Variants of a minibinder against FMN dependent NADH:quinone oxidoreductase

The target is FMN dependent NADH:quinone oxidoreductase, a flavin enzyme that reduces quinones.

Target sequence: MPTLLEINTSPLATSITRELTAEYVSAWKASHPGGEVVARDLAANPSKPLDGTWVGAAYTPEDARTPEQNARLAESDQLIEELKKADEYVIGVSMHNFSIPSVLKLWIDQVARAGKTFSYGPDGVKGLLKGKKATILAASGGVYEVGTPAGALNFVEPYLRSVLGFLGITDVTFVTASGVSQVNTGKVDRTTFLKPTLERVRTLVA

Starting minibinder, 69 residues: MIIYRFSDELSLRVTMRGGQGEAQFRYKGRDYPIFPLLYFRTNDEKLRATIARGAAEVFLKEAREQEAQ

Predicted complex (target, then binder):
């Protein structure tokens, strides 16, 4: 059964990225009859930050962990299972202070596990999440896309390509709604603003 | 520099420089660098040893799987 993991990060009900992910999910369901969608709302249910206890548990061999250490890793294990079961990811990412939302970084910290999502040996480091496809639906108040005059301030796309690639996820597509401040100030109608981006989203899924 | 010895065939050398530690496995007489993103820069020696042991287990599992092919 094909499985899509939908990840949302925005704290706002009127979020542009939530509208984009909803469109992706709708189109994906239409082209995958009988497919399953797993929803992970990181704004509503943020992952916990790491600490030394968590790190110690993560590096303790599975058969040597105490029940307390297993409990400490339960959240991470659940998130990793979601990643492993899904064939495809759609991730809504609004730019926060030139970078990804803090709740997404917390999630990344929880899922980057040696021996589970990446590994290393004599042949070097390898990501274990092979054969996965990721679509990042991003929004920013200004224009910060790579290749634009302010693109050097964009730490969203380069960071996500790097960390996802490290985990083995190399088929990554970005769709960005730039200049969202024009909608927020009333200079541009929201429906008009989003139309080309929504069309691109439908095309990627089809 | 800290050296963790796991067997006659496997050890881990951790070099603590600047804001991060660098780690290098020595396995069957050859050196294999690993990424300097592990949590080795801590004054908690028990935690460092736990991390070193866990990292060695990941490395050894991969090495044995490669050798079994």
């Amino acid at each position: 059964m094909p499985t899509l993991l939908e990840i949302n990060t925005s704290p706002l009900a009127t979020s542009i990225t939530r509208e984009l992910t909803a469109e992706y999910v709708s189109a994906w369901k239409a082209s995958h009859p009988g497919g399953e969608v797993v929803a992970r709302d990181l704004a509503a249910n943020p992952s916990k930050p790491l600490d030394g206890t968590w790190v110690g548990a993560a590096y303790t061999p599975e058969d040597a962990r105490t029940p307390e250490q297993n409990a400490r890793l339960a959240e991470s294990d659940q998130l990793i299972e979601e990643l492993k079961k899904a064939d495809e990811y759609v991730i809504g990412v609004s730019m926060h202070n030139f970078s990804i939302p803090s709740v997404l970084k917390l999630w990344i910290d929880q899922v980057a596990r040696a021996g589970k999502t990446f590994s290393y040996g004599p042949d070097g480091v390898k990501g274990l999440l092979k054969g996965k496809k990721a679509t990042i639906l991003a929004a920013s108040g200004g224009v910060y896309e790579v290749g634009t005059p302010a693109g050097a301030l964009n730490f969203v796309e380069p960071y996500l390509r790097s960390v996802l690639g490290f985990l083995g996820i190399t088929d990554v597509t970005f769709v960005t709604a730039s200049g969202v401040s024009q909608v927020n100030t009333g200079k541009v109608d929201r429906t008009t603003f989003l139309k080309p981006t929504l069309e691109r989203v439908r095309t990627l899924v089809a | 520099m800290i050296i963790y010895r796991f067997s006659d065939e496997l050890s881990l050398r951790v070099t603590m420089r600047g804001g991060q530690g660098e780690a290098q496995f020595r396995y069957k007489g050859r050196d294999y660098p690993i990424f300097p993103l592990l949590y080795f820069r801590t004054n908690d020696e028990k935690l460092r040893a736990t991390i070193a042991r866990g990292a060695a287990e990941v490395f050894l599992k991969e090495a044995r799987e490669q050798e079994a092919q």

The site on the target has two main parts. A helical patch presents V55, G56 and Y59, and a strand and loop segment from S119 to K126 presents the Y120 ring, P122 and several polar groups. The binder meets them mainly with helix 1, strand 4 and nearby loops. All structures and binding effects described here are computed predictions, and none has been measured. Each design is made from, and compared with, the best so far, called the reference.

The first design combines G54N, A55Y and F59W in binder helix 1. G54 grazes target Y59, A55 rests on target Y120 and hydrogen bonds to it through the backbone, and F59 covers target Y120, G121 and P122. Predicted affinity falls, and the start remains the reference. No reliable bound arrangement emerges. Three larger side chains may crowd the interface, but their effects cannot be separated.

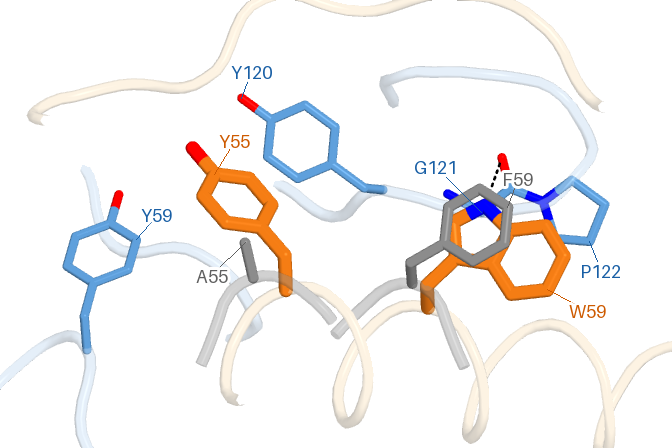
F59W and A55Y near target Y59, Y120, G121 and P122, with old side chains gray, new ones orange and target residues blue. In every panel, a dashed line is a polar contact in that particular model; the text counts only contacts that most of the models share.

L47V shortens a helix 1 residue that only brushes target G52, V55 and G56. The design is inferior by the score and is set aside. V47 does sit against target V55, but contacts shift elsewhere: binder F35 gains target Y120, for example, while F25 and E62 lose it. These mixed shifts do not clearly explain the result.

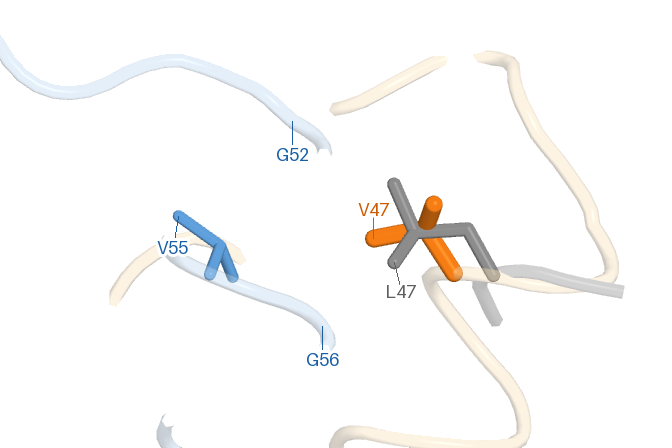
L47V beside target G52, V55 and G56.

A55L enlarges the helix 1 alanine that touches target Y120 and makes a backbone hydrogen bond to it. Predicted affinity is about unchanged, so the alanine stays. L55 reaches both target Y59 and Y120, but the hydrogen bond is gone, and binder F25 and F59 come away from Y120. The gains and losses may cancel.

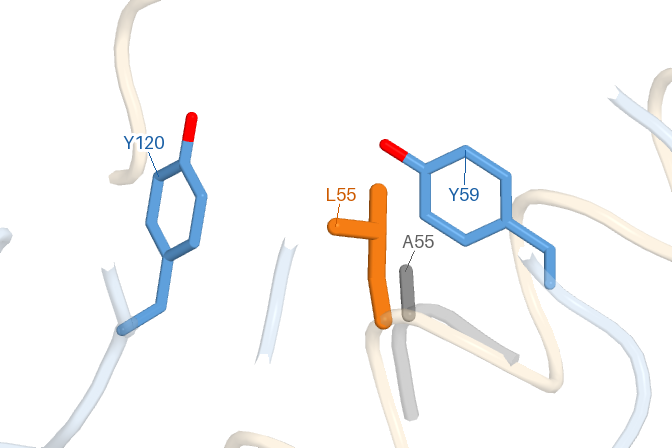
A55L with target Y59 and Y120.

Y39V replaces a binder loop tyrosine lying against target V55 and Y59. The design is about level with the reference by the score and is not kept. V39 holds both contacts, and binder P33, F35 and L38 pick up others. A smaller nonpolar side chain appears sufficient for this part of the helical patch.

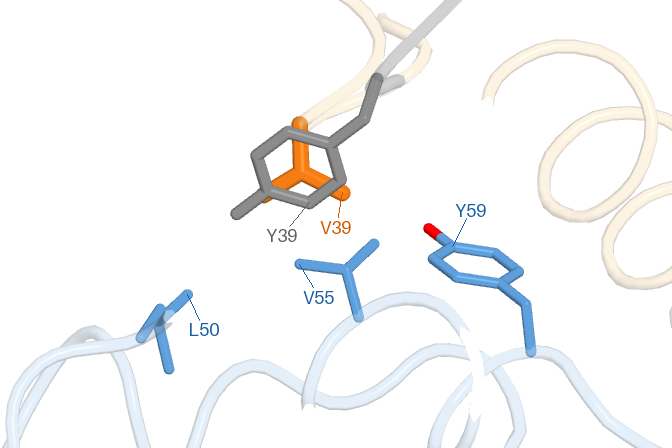
Y39V near target L50, V55 and Y59.

T50Y puts an aromatic ring in helix 1, where threonine meets target G56 and Y59. Predicted affinity falls sharply, and the change is dropped. The binder cannot be placed with confidence. Because target G56 has no side chain, this position probably lies close to the target backbone, with little room for a tyrosine.

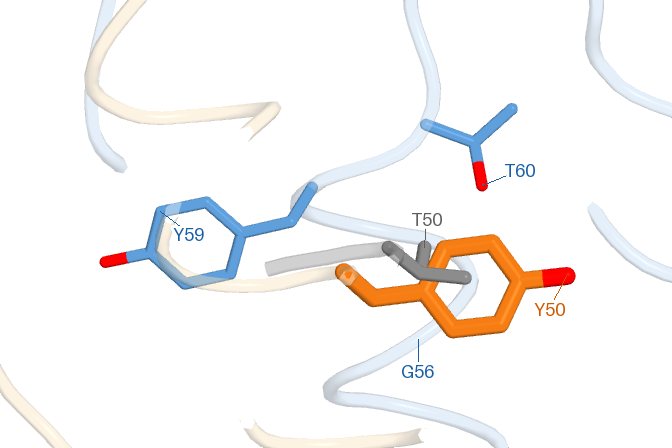
T50Y beside target G56, Y59 and T60.

F59H alters the helix 1 phenylalanine that covers target Y120, G121 and P122. The result is inferior by the score, so F59 stays. The modelled complex is too uncertain to assign new contacts. Histidine is smaller and more polar, and plausibly makes a poorer partner for the tyrosine and proline rings.

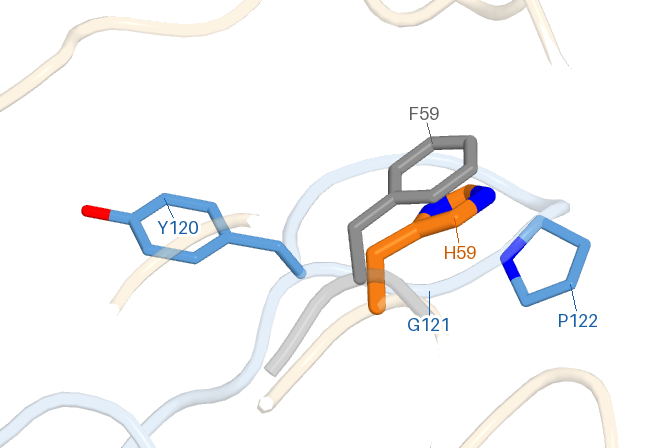
F59H with target Y120, G121 and P122.

Q66L changes a glutamine near the end of helix 1 that hydrogen bonds to target D123. This design is far inferior by the score and is discarded. It has no dependable binding geometry. A leucine side chain cannot hydrogen bond, and a purely nonpolar group may be ill suited to this polar edge of the site.

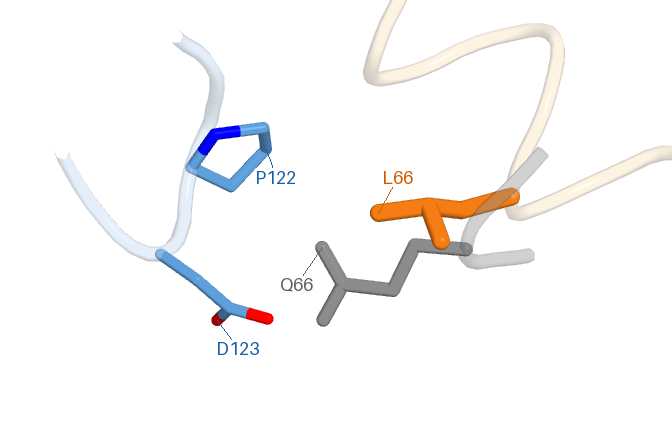
Q66L, laid onto the reference pose, near target P122 and D123.

F35R, I51V and F59A come together. In strand 4, F35 touches target V125 and F166. In helix 1, I51 meets target V55 and Y59, and F59 covers target Y120 through P122. Predicted affinity falls steeply, and none of the changes is kept. No trustworthy complex is obtained. Removing nonpolar surface from both parts of the interface is a likely cause, though no single change can be blamed.

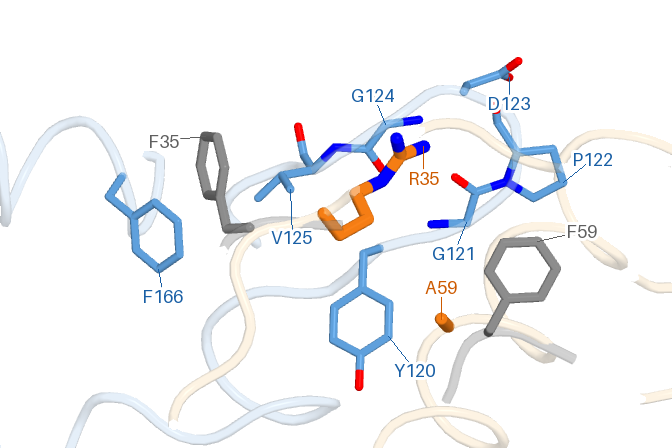
F35R and F59A, overlaid on the reference pose, with target Y120 through V125 and F166.

E62H replaces a helix 1 glutamate that lies against target S119 and Y120, hydrogen bonds to S119 and forms a salt bridge with target K126. Predicted affinity holds roughly steady, and E62 remains. H62 keeps the S119 bond, adds one to target D123 and touches target S119, Y120, G121 and K126. The new interactions may make up for the lost salt bridge.

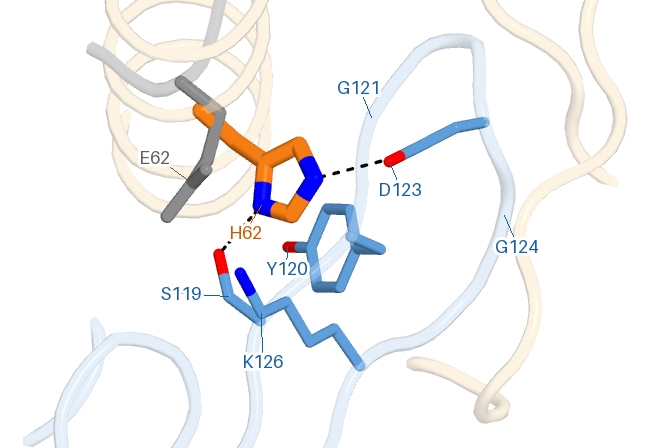
E62H among target S119, Y120, G121, D123, G124 and K126.

E62I puts a branched nonpolar side chain in place of the same glutamate, the partner of target S119 and K126. By the score it is far inferior, and the reference stands. Its placement on the target is uncertain. Since histidine is tolerated, the position seems to need hydrogen bonding more than it needs a negative charge.

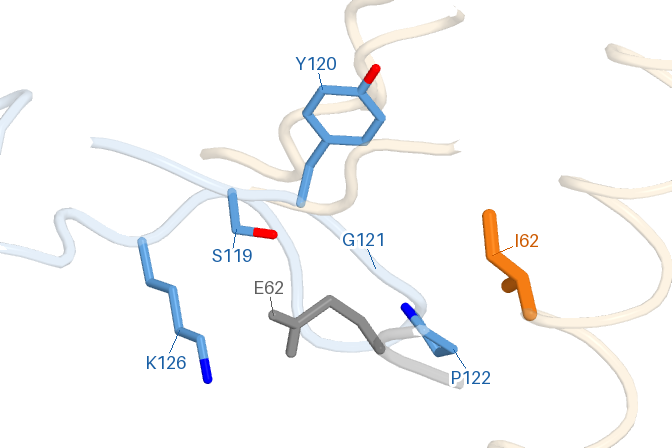
E62I, laid onto the reference pose, near target S119 through P122 and K126.

F59K introduces a flexible, charged side chain where the helix 1 phenylalanine covers target Y120, G121 and P122. Predicted affinity falls, and the change is not carried forward. K59 still touches Y120 and hydrogen bonds to the G121 backbone, but both it and binder Y32 lose P122, which binder P33 now contacts. As with histidine, a polar group seems a poor substitute for the broad nonpolar ring.

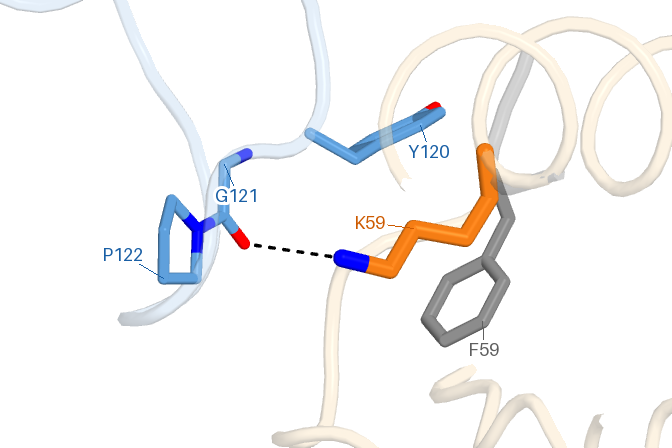
F59K beside target Y120, G121 and P122.

T50I exchanges the helix 1 threonine facing target G56 and Y59 for a slightly larger, nonpolar residue. The score is about the same, leaving the reference in place. I50 retains both contacts, and binder E57 gains target P61. The threonine hydroxyl appears dispensable.

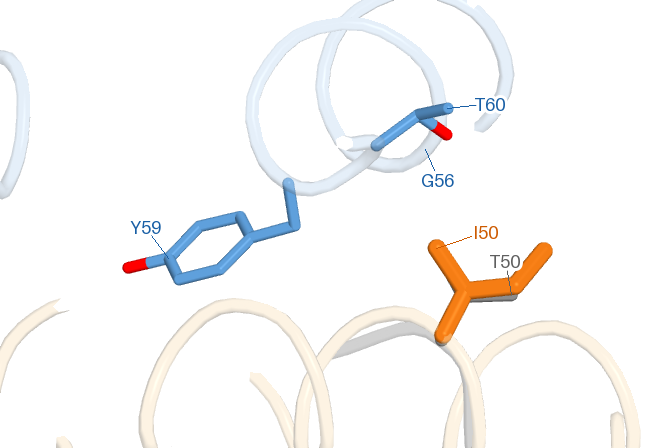
T50I near target G56, Y59 and T60.

T50V gives that same contact with target G56 and Y59 a nonpolar side chain of nearly the shape of threonine. Predicted affinity hardly moves, and T50 stays. V50 touches the same two residues. Taken with isoleucine and tyrosine, this suggests that a compact shape matters more here than polarity.

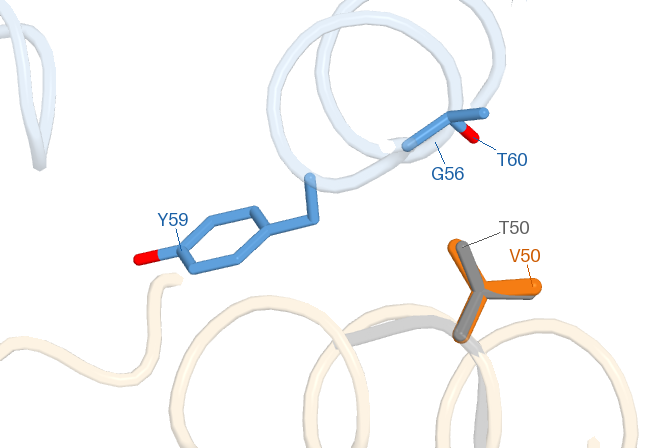
T50V with target G56, Y59 and T60.

Q66E turns the helix 1 amide that hydrogen bonds to target D123 into an acid. Predicted affinity rises, and this design becomes the reference. E66 rests on target P122, but loses the hydrogen bond and brings a negative charge close to D123, so the local chemistry does not readily explain the gain. It may come from elsewhere: binder L38, L47 and E57 now lie against target F118, V55 and P61, respectively, although some contacts with target Y120 and A114 disappear.

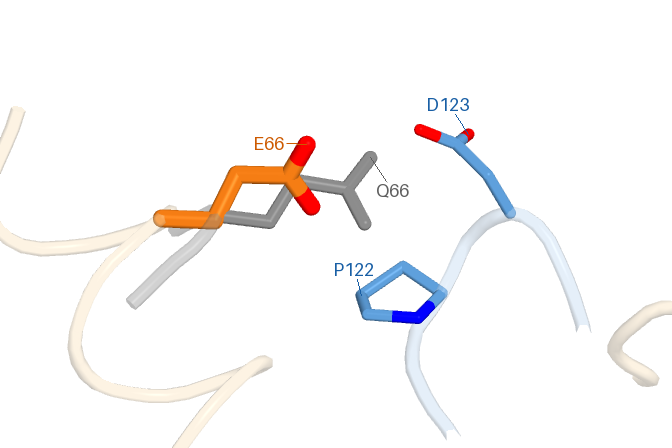
Q66E beside target P122 and D123.

On the reference carrying E66, F25Y adds a hydroxyl to a strand 3 ring that only skims target Y120. The design is inferior by the score, and F25 is retained. Y25 makes equally little contact. Binder F35 gains target V125 and L38 gains a backbone hydrogen bond to target Y120, while binder E57 loses target P61. The contacts offer no clear cause.

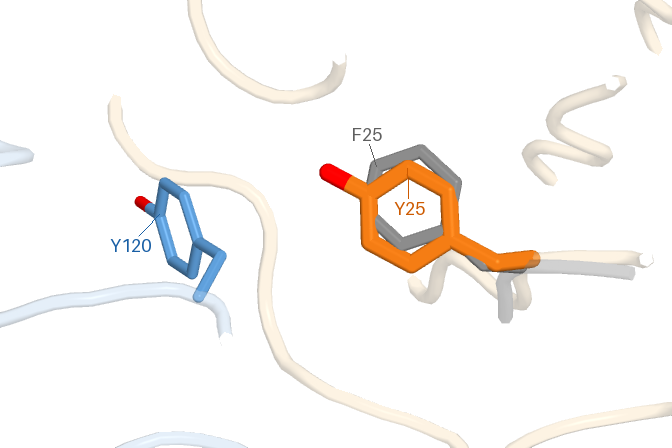
F25Y near target Y120.

T50I is now made alongside E66, with the helix 1 threonine still against target G56 and Y59. Predicted affinity is essentially unchanged, and the change is left out. I50 preserves both contacts, and the backbone of binder L38 gains hydrogen bonds to target Y59 and Y120. A compact branched residue again seems to fit, and extra modelled bonds need not bring an advantage.

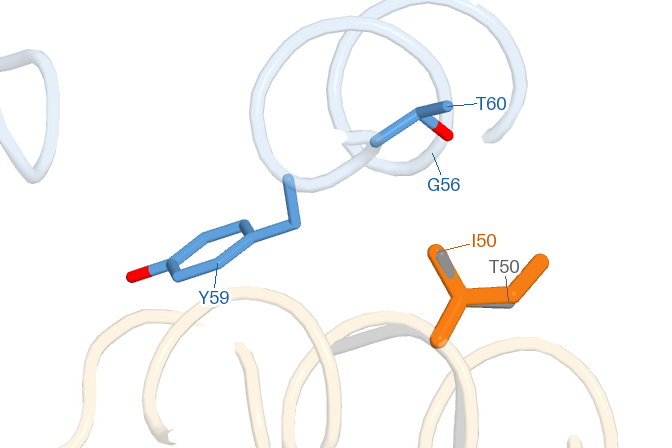
T50I beside target G56, Y59 and T60.

The next design combines F35Q, R41N and E66Q. In the reference, strand 4 residue F35 leans on target Y120, loop residue R41 has no consistent target contact, and E66 touches target P122 close to the like charge of D123. The combination is superior by the score and becomes the reference. Q35 contacts target Y120 and G124 and hydrogen bonds to the backbone of target G121 and V125. N41 has no steady partner either, while the restored Q66 keeps P122 and regains its bond to D123. Binder F25 and P36 also gain target Y120 and V125, respectively. An amide can both donate and accept hydrogen bonds, which plausibly suits the backbone of this target loop, but the gain cannot be assigned to any one change.

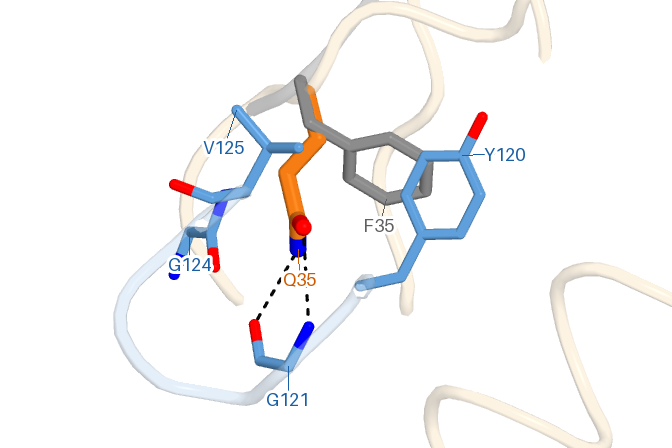
F35Q with target Y120, G121, G124 and V125.

L38G removes a binder loop side chain that lies against target F118 and F166. Predicted affinity rises, and the change is kept. G38 gives up those contacts and only grazes target Y120, but its neighbors gain: binder Q35 settles on target V125, L37 on target Y120 and Y39 on target Y59. The small size and backbone freedom of glycine may let this stretch fit the target more closely.

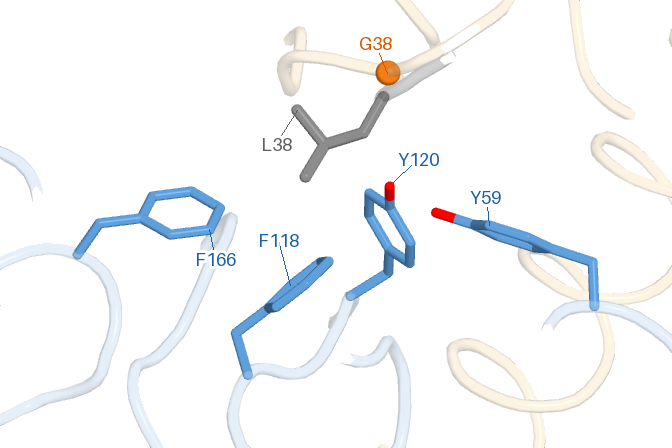
L38G near target Y59, F118, Y120 and F166.

This last design is the best of the series and is far superior to the start by the score, with a confidently predicted interface. It carries F35Q, L38G and R41N, and position 66 is back to its starting glutamine.

Final sequence: MIIYRFSDELSLRVTMRGGQGEAQFRYKGRDYPIQPLGYFNTNDEKLRATIARGAAEVFLKEAREQEAQ

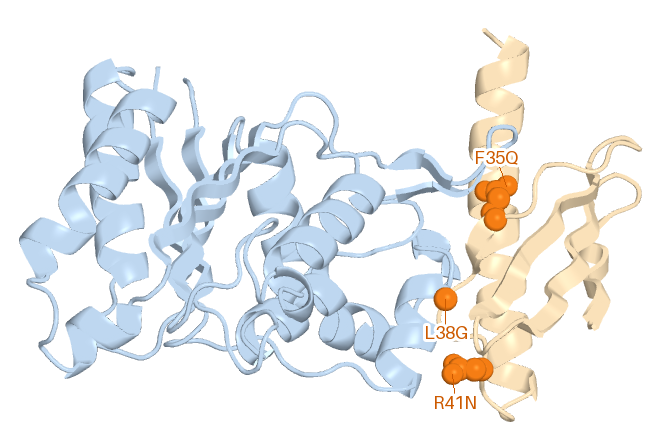
The whole final complex, with the target pale blue, the binder pale orange and side chains that differ from the start as orange spheres.

The predictions favor a binder that surrounds target Y120 with mostly nonpolar contacts and offers hydrogen bonds to the adjoining strand and loop. Binder F25, L37, A55, V58 and F59 gather around that tyrosine. Phenylalanine is preferred to histidine or lysine at 59, where it also covers target P122, and to tyrosine at 25. Binder position 62 favors a hydrogen bonding partner for target S119, either glutamate or histidine, and position 66 favors a polar residue such as glutamine or glutamate. Glutamine at 35 fits the target loop backbone, though its support comes only from a combined design, and glycine is preferred to leucine at 38.

Against the target's helical patch, binder positions 39, 47, 50 and 51 supply the packing. Tyrosine or valine serves at 39, leucine is favored over valine at 47, and threonine, valine or isoleucine fits at 50. The single changes that the predictions most strongly disfavor are a bulky ring at 50, opposite target G56, and an aliphatic side chain in place of the polar group at 62 or 66.